# Side-chain substitutions in a minibinder against succinate dehydrogenase

The target was succinate dehydrogenase, represented by this sequence: MRALALLGVVGMALAGCMQDIGAQGDVLARTAAKGVVNNVVAAKLPGVDATPVTDCIIDNASGAEILTIAEAAVVGVDDATSELIVDILARPETARCAASGMLGVSL

The starting minibinder had this sequence: NNQHRHNQMVVRKAVKIIKKLIKILAKKDKKKARYLRRQLRKLQRKAKAGDPFEKLVEIIINLMLVAIPGIAGAKPKVYNEAVGELEAAA

In silico complex, binder last:
Amino acid sequence: MRALALLGVVGMALAGCMQDIGAQGDVLARTAAKGVVNNVVAAKLPGVDATPVTDCIIDNASGAEILTIAEAAVVGVDDATSELIVDILARPETARCAASGMLGVSL
Amino acid sequence: NNQHRHNQMVVRKAVKIIKKLIKILAKKDKKKARYLRRQLRKLQRKAKAGDPFEKLVEIIINLMLVAIPGIAGAKPKVYNEAVGELEAAA
């Protein structure tokens, strides 16, 4: 009885955990970019929780933008990187996401 | 009722956050900060007047959309578009 239910749950979990070399590279790039964005946001918005703003920027950035920002983790953040982060945040969808996150409510 | 109290709390929290953003902006551009203070006072008056919560939320989002790019030094075109959206919402 219970063995069949356990088998079904395990099977679905395993299928969802398959790894792809491209997916691992994407995860590393997004993780590096998130660190860079968080540092820039925290510096520009002192006294404001940077985490929800950071998450919204990463979620609304293109893959190419993520790679550009991730490279700044290695070579250093310059004005162009900071401007790119600001441009992403200025998008209406990113700003709405950030406002929702800062307020703790769905907008 | 609980929904009304929740909505009032969201508006109060938003006003607190926007005041923080305006204080930061004032260090960089006092003219933009004065503009946003006027818009924030309008929001507070609309909230006191009992305007619909959805309308107040739209204004809140647009206040943040102006404040954050203003602090970050967004290009004039990006900033001015955000100001236009705020004025349409208000």
């Amino acid at each position: 009885m219970r063995a069949l239910a356990l088998l079904g749950v395990v099977g679905m979990a395993l299928a969802g955990c398959m790894q792809d070399i491209g997916a691992q590279g994407d995860v590393l790039a997004r993780t590096a970019a998130k660190g860079v964005v968080n540092n820039v946001v925290a510096a520009k918005l002192p006294g404001v929780d940077a985490t929800p703003v950071t998450d919204c920027i990463i979620d609304n950035a293109s893959g190419a933008e993520i790679l550009t920002i991730a490279e700044a983790a290695v070579v250093g953040v310059d004005d162009a990187t900071s401007e790119l982060i600001v441009d992403i945040l200025a998008r209406p969808e990113t700003a709405r996401c950030a406002a929702s996150g800062m307020l703790g409510v769905s907008l | 009722n609980n929904q009304h109290r929740h909505n009032q709390m969201v508006v109060r929290k938003a006003v607190k956050i926007i005041k923080k953003l305006i204080k930061i902006l004032a260090k960089k551009d006092k003219k933009k900060a004065r503009y946003l203070r006027r818009q924030l006072r309008k929001l507070q008056r609309k909230a006191k007047a009992g305007d619909p919560f959805e309308k107040l939320v739209e204004i809140i989002i647009n206040l943040m959309l102006v404040a954050i790019p203003g602090i970050a030094g967004a290009k004039p075109k990006v900033y001015n578009e955000a100001v236009g959206e705020l004025e349409a919402a208000a």

All structures and outcomes were predicted rather than measured, and real binding may differ.

## p.Pro69Leu

The first design replaced Pro69, in helix 3 of the binder, which only grazed the target's Ala90. The p.Pro69Leu variant was predicted to bind far more strongly than the starting design, and it became the running best.

Leu69 rested against target Ala90 and Ala95. Binder Ile68 also gained contact with target Met102, while binder Ala72 parted from target Val86. Leucine probably filled this nonpolar patch more fully, and removing a proline, which cannot donate a backbone hydrogen bond, may have steadied the helix.

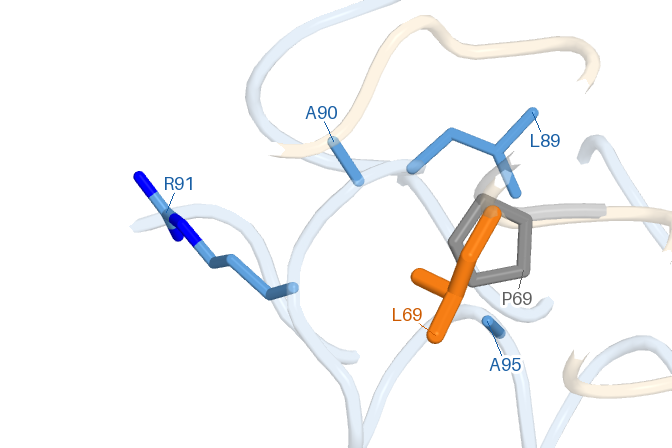
The p.Pro69Leu substitution, with the old side chain in gray, the new one in orange, and target Leu89, Ala90, Arg91 and Ala95 in blue. Dashes in these pictures mark polar contacts in a single prediction; the discussion ignores those that don't recur across predictions.

## p.Ala74Phe

Ala74, in a binder loop, had only marginal contact with target Ala90. For p.Ala74Phe, predicted binding was essentially unchanged relative to the running best, and the substitution was not kept.

Phe74 lay against target Ser82, Glu83 and Val86, and binder Met64 reached target Leu103. However, binder Ile17 and Leu69 lost target Met102 and Ala90, respectively. The gains and losses may have cancelled out.

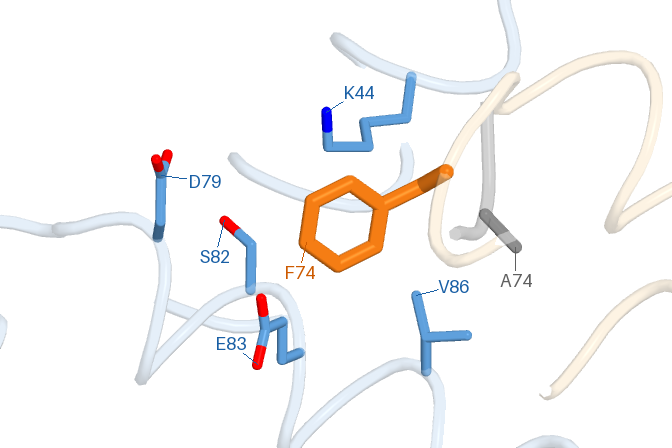
The p.Ala74Phe substitution beside target Lys44, Asp79, Ser82, Glu83 and Val86.

## p.Ile24Phe

Ile24, in binder helix 1, leaned on Leu45 and Pro46 in a target loop. Owing to p.Ile24Phe, the complex was expected to weaken greatly, so isoleucine was retained.

The variant could not be placed reliably on the target, leaving its contacts unknown. A rigid aromatic ring may have been too bulky for the space beside this loop.

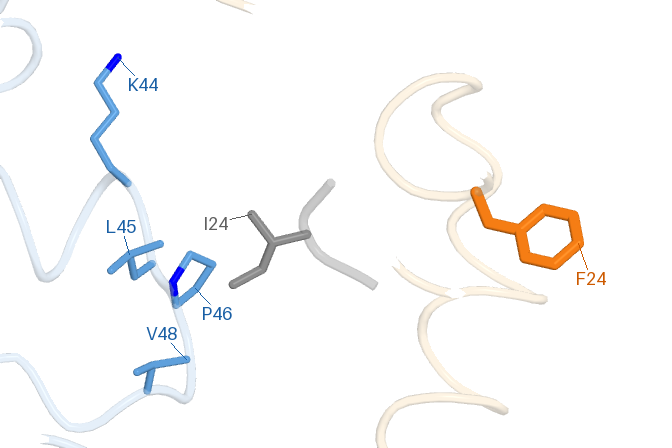
The p.Ile24Phe variant overlaid on the earlier pose, with target Lys44, Leu45, Pro46 and Val48.

## p.Ile71Tyr + p.Ala74Lys

Binder Ile71, in helix 3, sat against target Leu45, while binder Ala74 brushed target Ala90. With p.Ile71Tyr + p.Ala74Lys, the binder was predicted to hold the target far less avidly than the running best did, and neither substitution was kept.

Lys74 formed salt bridges with target Glu83 and Asp87, but Tyr71 only skimmed target Lys44. Binder Ile68 lost target Met102, and binder Lys20 settled against target Gly47. The lost nonpolar packing plausibly outweighed the new charge pairs, although neither substitution was tested alone.

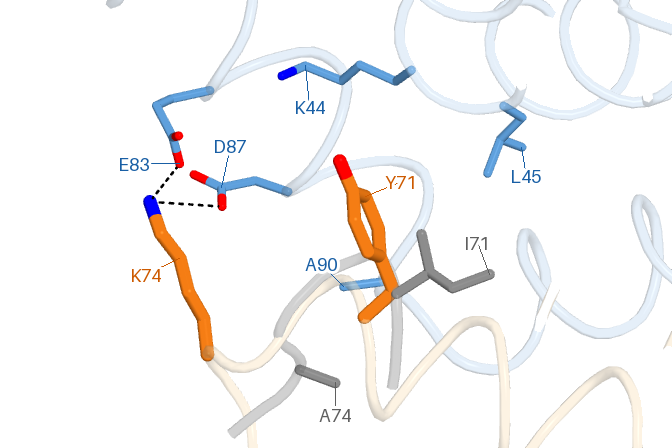
The p.Ile71Tyr + p.Ala74Lys substitutions with target Lys44, Leu45, Glu83, Asp87 and Ala90.

## p.Leu69Trp

This design returned to binder Leu69, which contacted target Ala90 and Ala95. In the p.Leu69Trp variant, the modelled association with the target was much weaker than in the running best, and leucine stayed.

Trp69 met target Val86 and Ala90 but not Ala95, while binder Met64 gained target Leu103. Since both proline and tryptophan fared much worse than leucine, the site appeared to suit a medium-sized aliphatic side chain able to reach target Ala95.

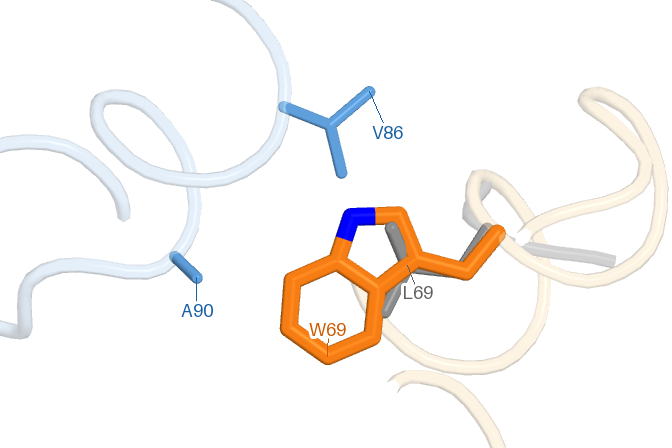
The p.Leu69Trp substitution next to target Val86 and Ala90.

## p.Ile24Tyr

Tyrosine was next placed at binder position 24, where isoleucine touched target Leu45 and Pro46. The p.Ile24Tyr variant was computed to bind far less strongly than the running best and was set aside.

As with phenylalanine, no dependable arrangement of the complex emerged. The similar results with and without a hydroxyl group suggested that the ring itself was the difficulty.

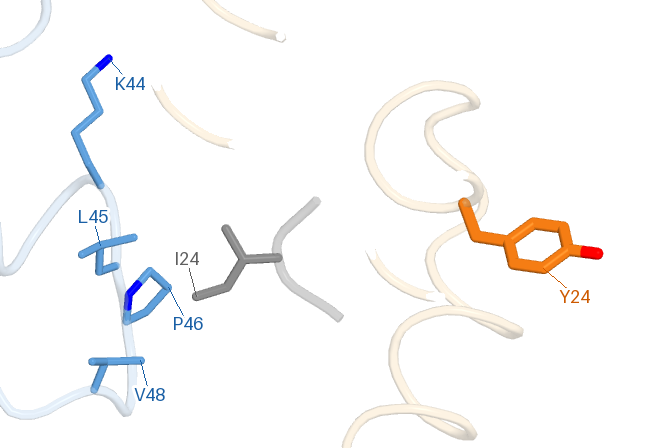
The p.Ile24Tyr variant superposed on the earlier pose, with target Lys44, Leu45, Pro46 and Val48.

## p.Ile61Met + p.Ile68Tyr

In binder helix 3, Ile61 contacted target Ala99 and Leu107, and Ile68 nestled among target Leu89, Ala95, Ala98, Ala99 and Met102. For p.Ile61Met + p.Ile68Tyr, the prediction was weakened binding relative to the running best, so both isoleucines remained.

Met61 lay on target Arg96 and Ala99, and Tyr68 on target Leu45 and Leu89. Binder Met64 exchanged target Met102 for Leu103, and binder Ile71 exchanged target Leu45 for Lys44. Tyrosine may have fitted poorly in the nonpolar hollow that isoleucine had occupied, but a contribution from Met61 could not be excluded.

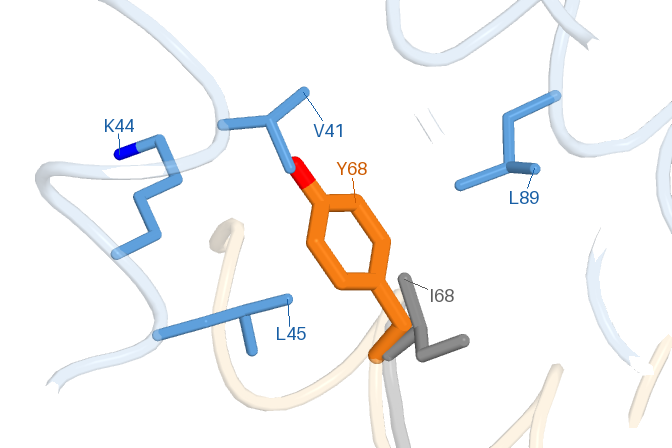
The p.Ile68Tyr substitution among target Val41, Lys44, Leu45 and Leu89.

## p.Ile60Glu

Ile60, also in binder helix 3, made only glancing contact with target Leu103. As a result of p.Ile60Glu, the complex was predicted to weaken sharply, and the running best stood.

The position of this variant on the target was uncertain, and the slight original contact did not explain so large an effect. A charge in nonpolar surroundings may have been costly, or the binder's own packing may have suffered.

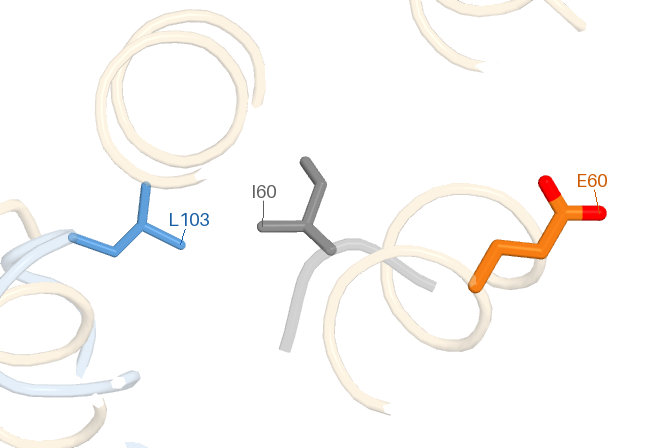
The p.Ile60Glu variant laid over the earlier pose, near target Leu103.

## p.Ile17Met + p.Glu85Arg

Binder Ile17, in helix 1, touched target Met102, and binder Glu85, in helix 4, formed a salt bridge with target Arg96. With p.Ile17Met + p.Glu85Arg, the binder was expected to engage the target more avidly. This design, which retained Leu69, became the running best.

Met17 spanned target Met102 and Leu103. Arg85 lacked the old salt bridge but formed a hydrogen bond to the backbone of target Ala90 and rested on Pro92. Binder Met9, Met64 and Ala72 also gained contacts with target Val105, Leu103 and Lys44, respectively. Methionine's flexibility and arginine's reach could each have helped, and their effects were not separated.

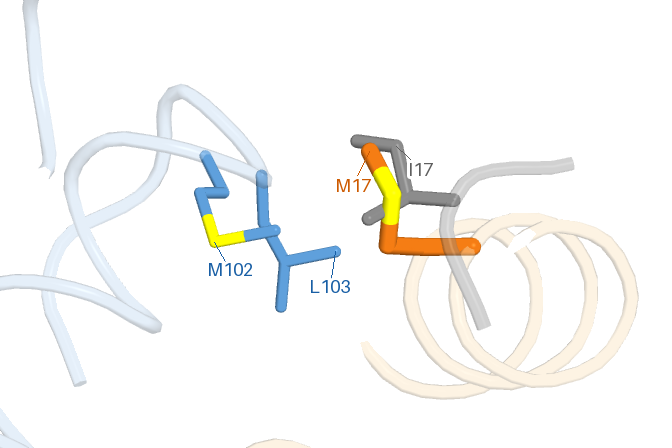
The p.Ile17Met substitution with target Met102 and Leu103.

## p.Lys75His

Lys75, in a binder loop, lay against target Glu83 and formed a salt bridge with it. In the p.Lys75His variant, the computed interaction was about as strong as in the running best, which was left unchanged.

His75 made no persistent contact with the target. The salt bridge therefore seemed to contribute little, as is common for charge pairs exposed to water.

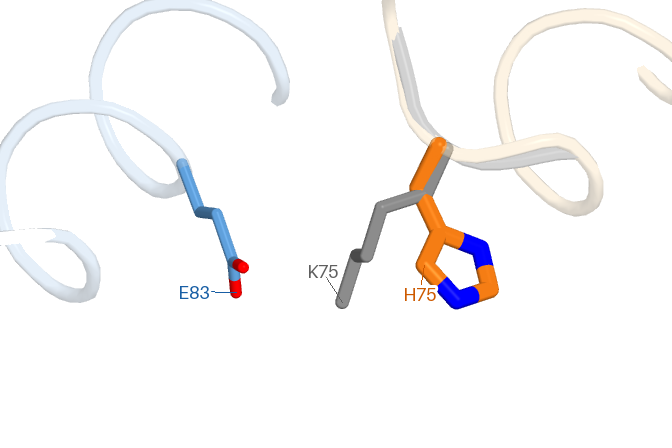
The p.Lys75His substitution and target Glu83.

## p.Met64Phe

Met64, in binder helix 3, covered target Ala99, Met102 and Leu103. The p.Met64Phe variant was predicted to bind about as strongly as the running best and was not carried forward.

Phe64 contacted target Ala98, Ala99 and Met102, and binder Ile68 gained target Val48 and Leu89. In binder helix 1, Met9 lost target Val105, Leu21 lost target Met102, and Lys20 lost its hydrogen bond to the backbone of target Gly47. The nonpolar surface apparently accepted a ring, with gains along helix 3 offset along helix 1.

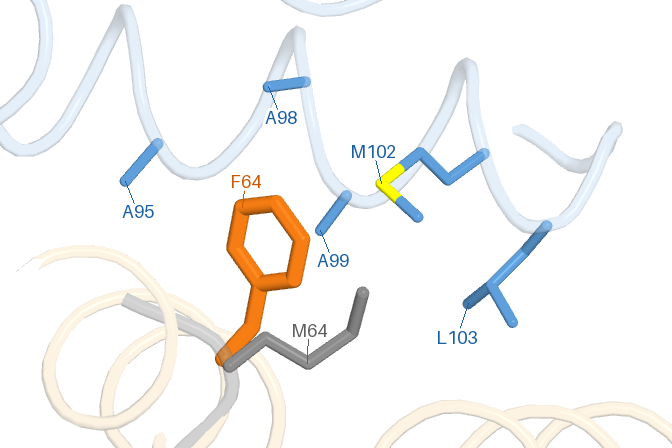
The p.Met64Phe substitution facing target Ala95, Ala98, Ala99, Met102 and Leu103.

## p.Lys75Ser + p.Arg85Lys

Binder Lys75 paired with target Glu83, while binder Arg85 engaged target Pro92 and the backbone of Ala90. For p.Lys75Ser + p.Arg85Lys, modelled binding was roughly level with that of the running best, and neither substitution was adopted.

Ser75 had no lasting target contact, Lys85 scarcely reached target Pro92, and binder Leu69 lost target Ala90. Neither the salt bridge nor the arginine's hydrogen bond appeared essential.

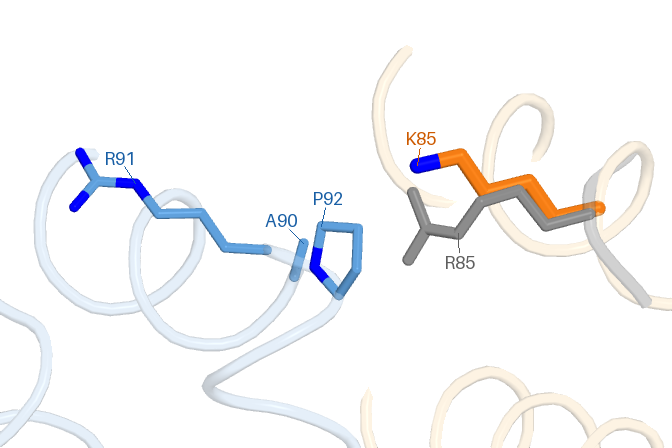
The p.Arg85Lys substitution beside target Ala90, Arg91 and Pro92.

## p.Ala14Val + p.Ala72Pro

Binder Ala14, in helix 1, contacted target Leu103, and binder Ala72, in helix 3, contacted target Lys44. Owing to p.Ala14Val + p.Ala72Pro, the predicted complex weakened greatly, so both alanines were kept.

Val14 still met target Leu103, whereas Pro72 only grazed target Lys44. Binder Lys20 and Ile24 lost their contacts with target Gly47, and binder Ile61 lost target Leu107, although binder Lys13 and Ile24 gained target Val105 and Pro46, respectively. Proline may have distorted helix 3, or the branched valine may have crowded its site; the pair did not distinguish these explanations.

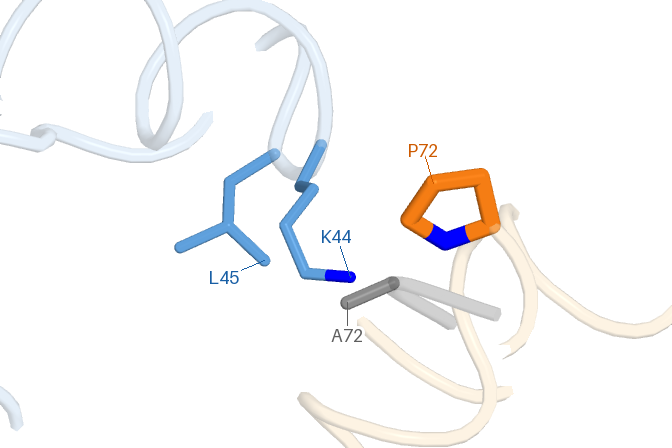
The p.Ala72Pro substitution near target Lys44 and Leu45.

## p.Leu21Val + p.Ile60Ala

Binder Leu21, in helix 1, pressed on target Met102, while binder Ile60 lightly touched target Leu103 and Leu107. With p.Leu21Val + p.Ile60Ala, the binder was expected to bind less avidly than the running best, and the pair was dropped.

Val21 and Ala60 only just reached target Met102 and Leu103, respectively, and the binder shifted on the target. Its Met9 and Val10 left target Val105, and its Ala14 left target Leu103. Binder Ile18 now met that leucine, and binder Ile24 met target Leu45 and Pro46. Shortening both side chains probably left space that the shift filled imperfectly.

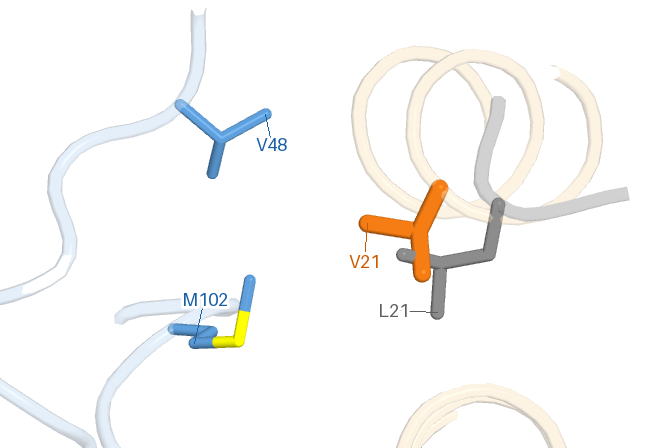
The p.Leu21Val substitution with target Val48 and Met102.

## p.Ile61Trp + p.Lys75Arg

In the running best, binder Ile61 touched target Ala95, Arg96 and Leu107, and binder Lys75 paired with target Glu83. In the p.Ile61Trp + p.Lys75Arg variant, the predicted association was about as strong as before, and the substitutions were not retained.

Trp61 lay across target Pro92, Ala95 and Arg96, while Arg75 formed a salt bridge with target Asp87. Each position seemed to trade one partner for another of similar value, though opposing effects remained possible.

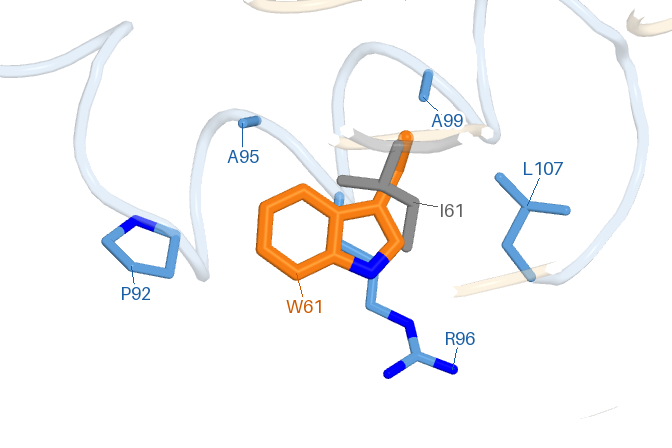
The p.Ile61Trp substitution with target Pro92, Ala95, Arg96, Ala99 and Leu107.

## p.Val15Ile + p.Val57Ile

Binder Val15, in helix 1, had no consistent target contact, whereas binder Val57, in helix 3, touched target Leu107. The p.Val15Ile + p.Val57Ile variant was computed to bind about as strongly as the running best, which kept its valines.

Ile15 likewise found no stable partner, and Ile57 still met target Leu107. The extra carbon at each position was apparently accommodated without benefit.

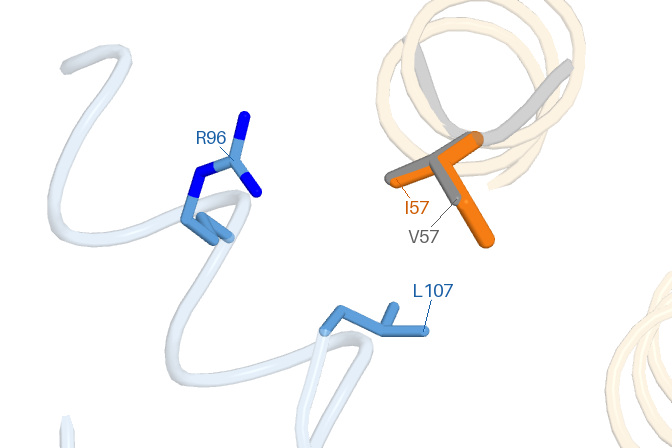
The p.Val57Ile substitution beside target Arg96 and Leu107.

## p.Met9Phe + p.Ile61Trp

Binder Met9, in helix 1, rested on target Val105, and binder Ile61 on target Ala95, Arg96 and Leu107. For p.Met9Phe + p.Ile61Trp, expected binding was little changed relative to the running best, and the pair was not kept.

Phe9 only brushed target Val105, and Trp61 again covered target Pro92, Ala95 and Arg96. Binder Lys13 gained packing against target Leu103 and a hydrogen bond to its backbone. This second neutral result with Trp61 suggested that the position had room for a large ring but no need of one.

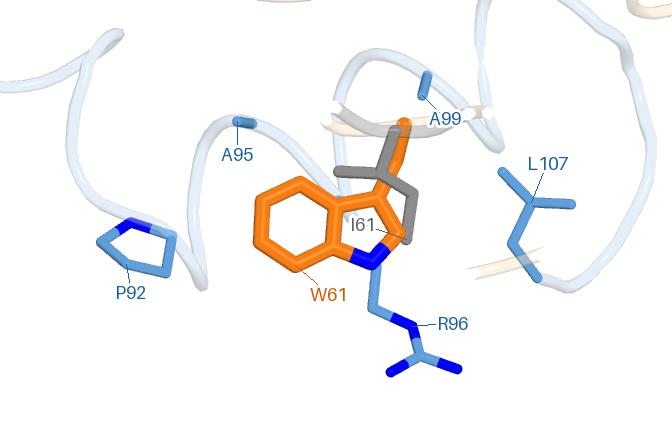
The p.Ile61Trp substitution in this design, shown with target Pro92, Ala95, Arg96, Ala99 and Leu107.

## p.Ile17Met + p.Pro69Leu + p.Glu85Arg

The best design overall carried p.Ile17Met + p.Pro69Leu + p.Glu85Arg. It was predicted to bind far more strongly than the starting design, and its interface was modelled with confidence.

Its sequence was: NNQHRHNQMVVRKAVKMIKKLIKILAKKDKKKARYLRRQLRKLQRKAKAGDPFEKLVEIIINLMLVAILGIAGAKPKVYNEAVGRLEAAA

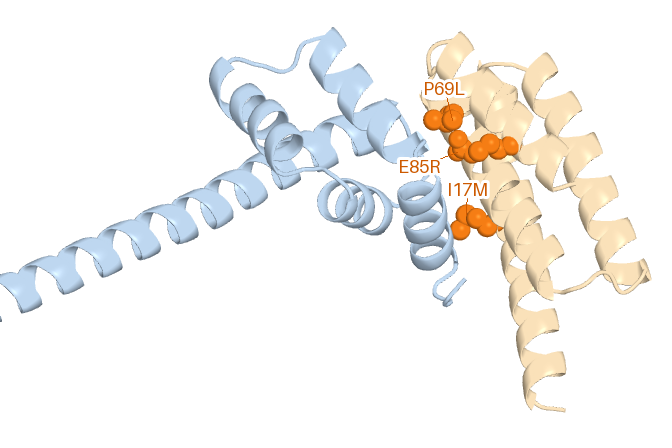
The whole final complex, with the target in pale blue, the binder in pale orange, and the side chains from p.Ile17Met + p.Pro69Leu + p.Glu85Arg as orange spheres.

The predictions favored a largely aliphatic binding face built from two helices. In binder helix 3, Val57, Ile61, Met64, Leu65, Ile68, Leu69 and Ile71 covered a target surface including Leu45, Leu89, Ala90, Ala95, Ala99, Met102, Leu103 and Leu107. In binder helix 1, Met9, Val10, Ala14, Met17 and Leu21 covered target Met102, Leu103 and Val105, while binder Lys20 and Ile24 met the target loop at Gly47.

The clearest preferences in the binder were for leucine over proline or tryptophan at position 69, isoleucine over aromatic residues at 24, and isoleucine over glutamate at 60. Met17 and Arg85 were favored as a pair. Positions 61 and 64 tolerated aromatic rings, and the salt bridge from position 75 was dispensable. On the less certain evidence of paired substitutions, the predictions also argued against tyrosine at 68 or 71, valine at 14 together with proline at 72, and shortening both 21 and 60. Overall, they favored closely fitting nonpolar side chains on regular helices over added bulk or additional salt bridges.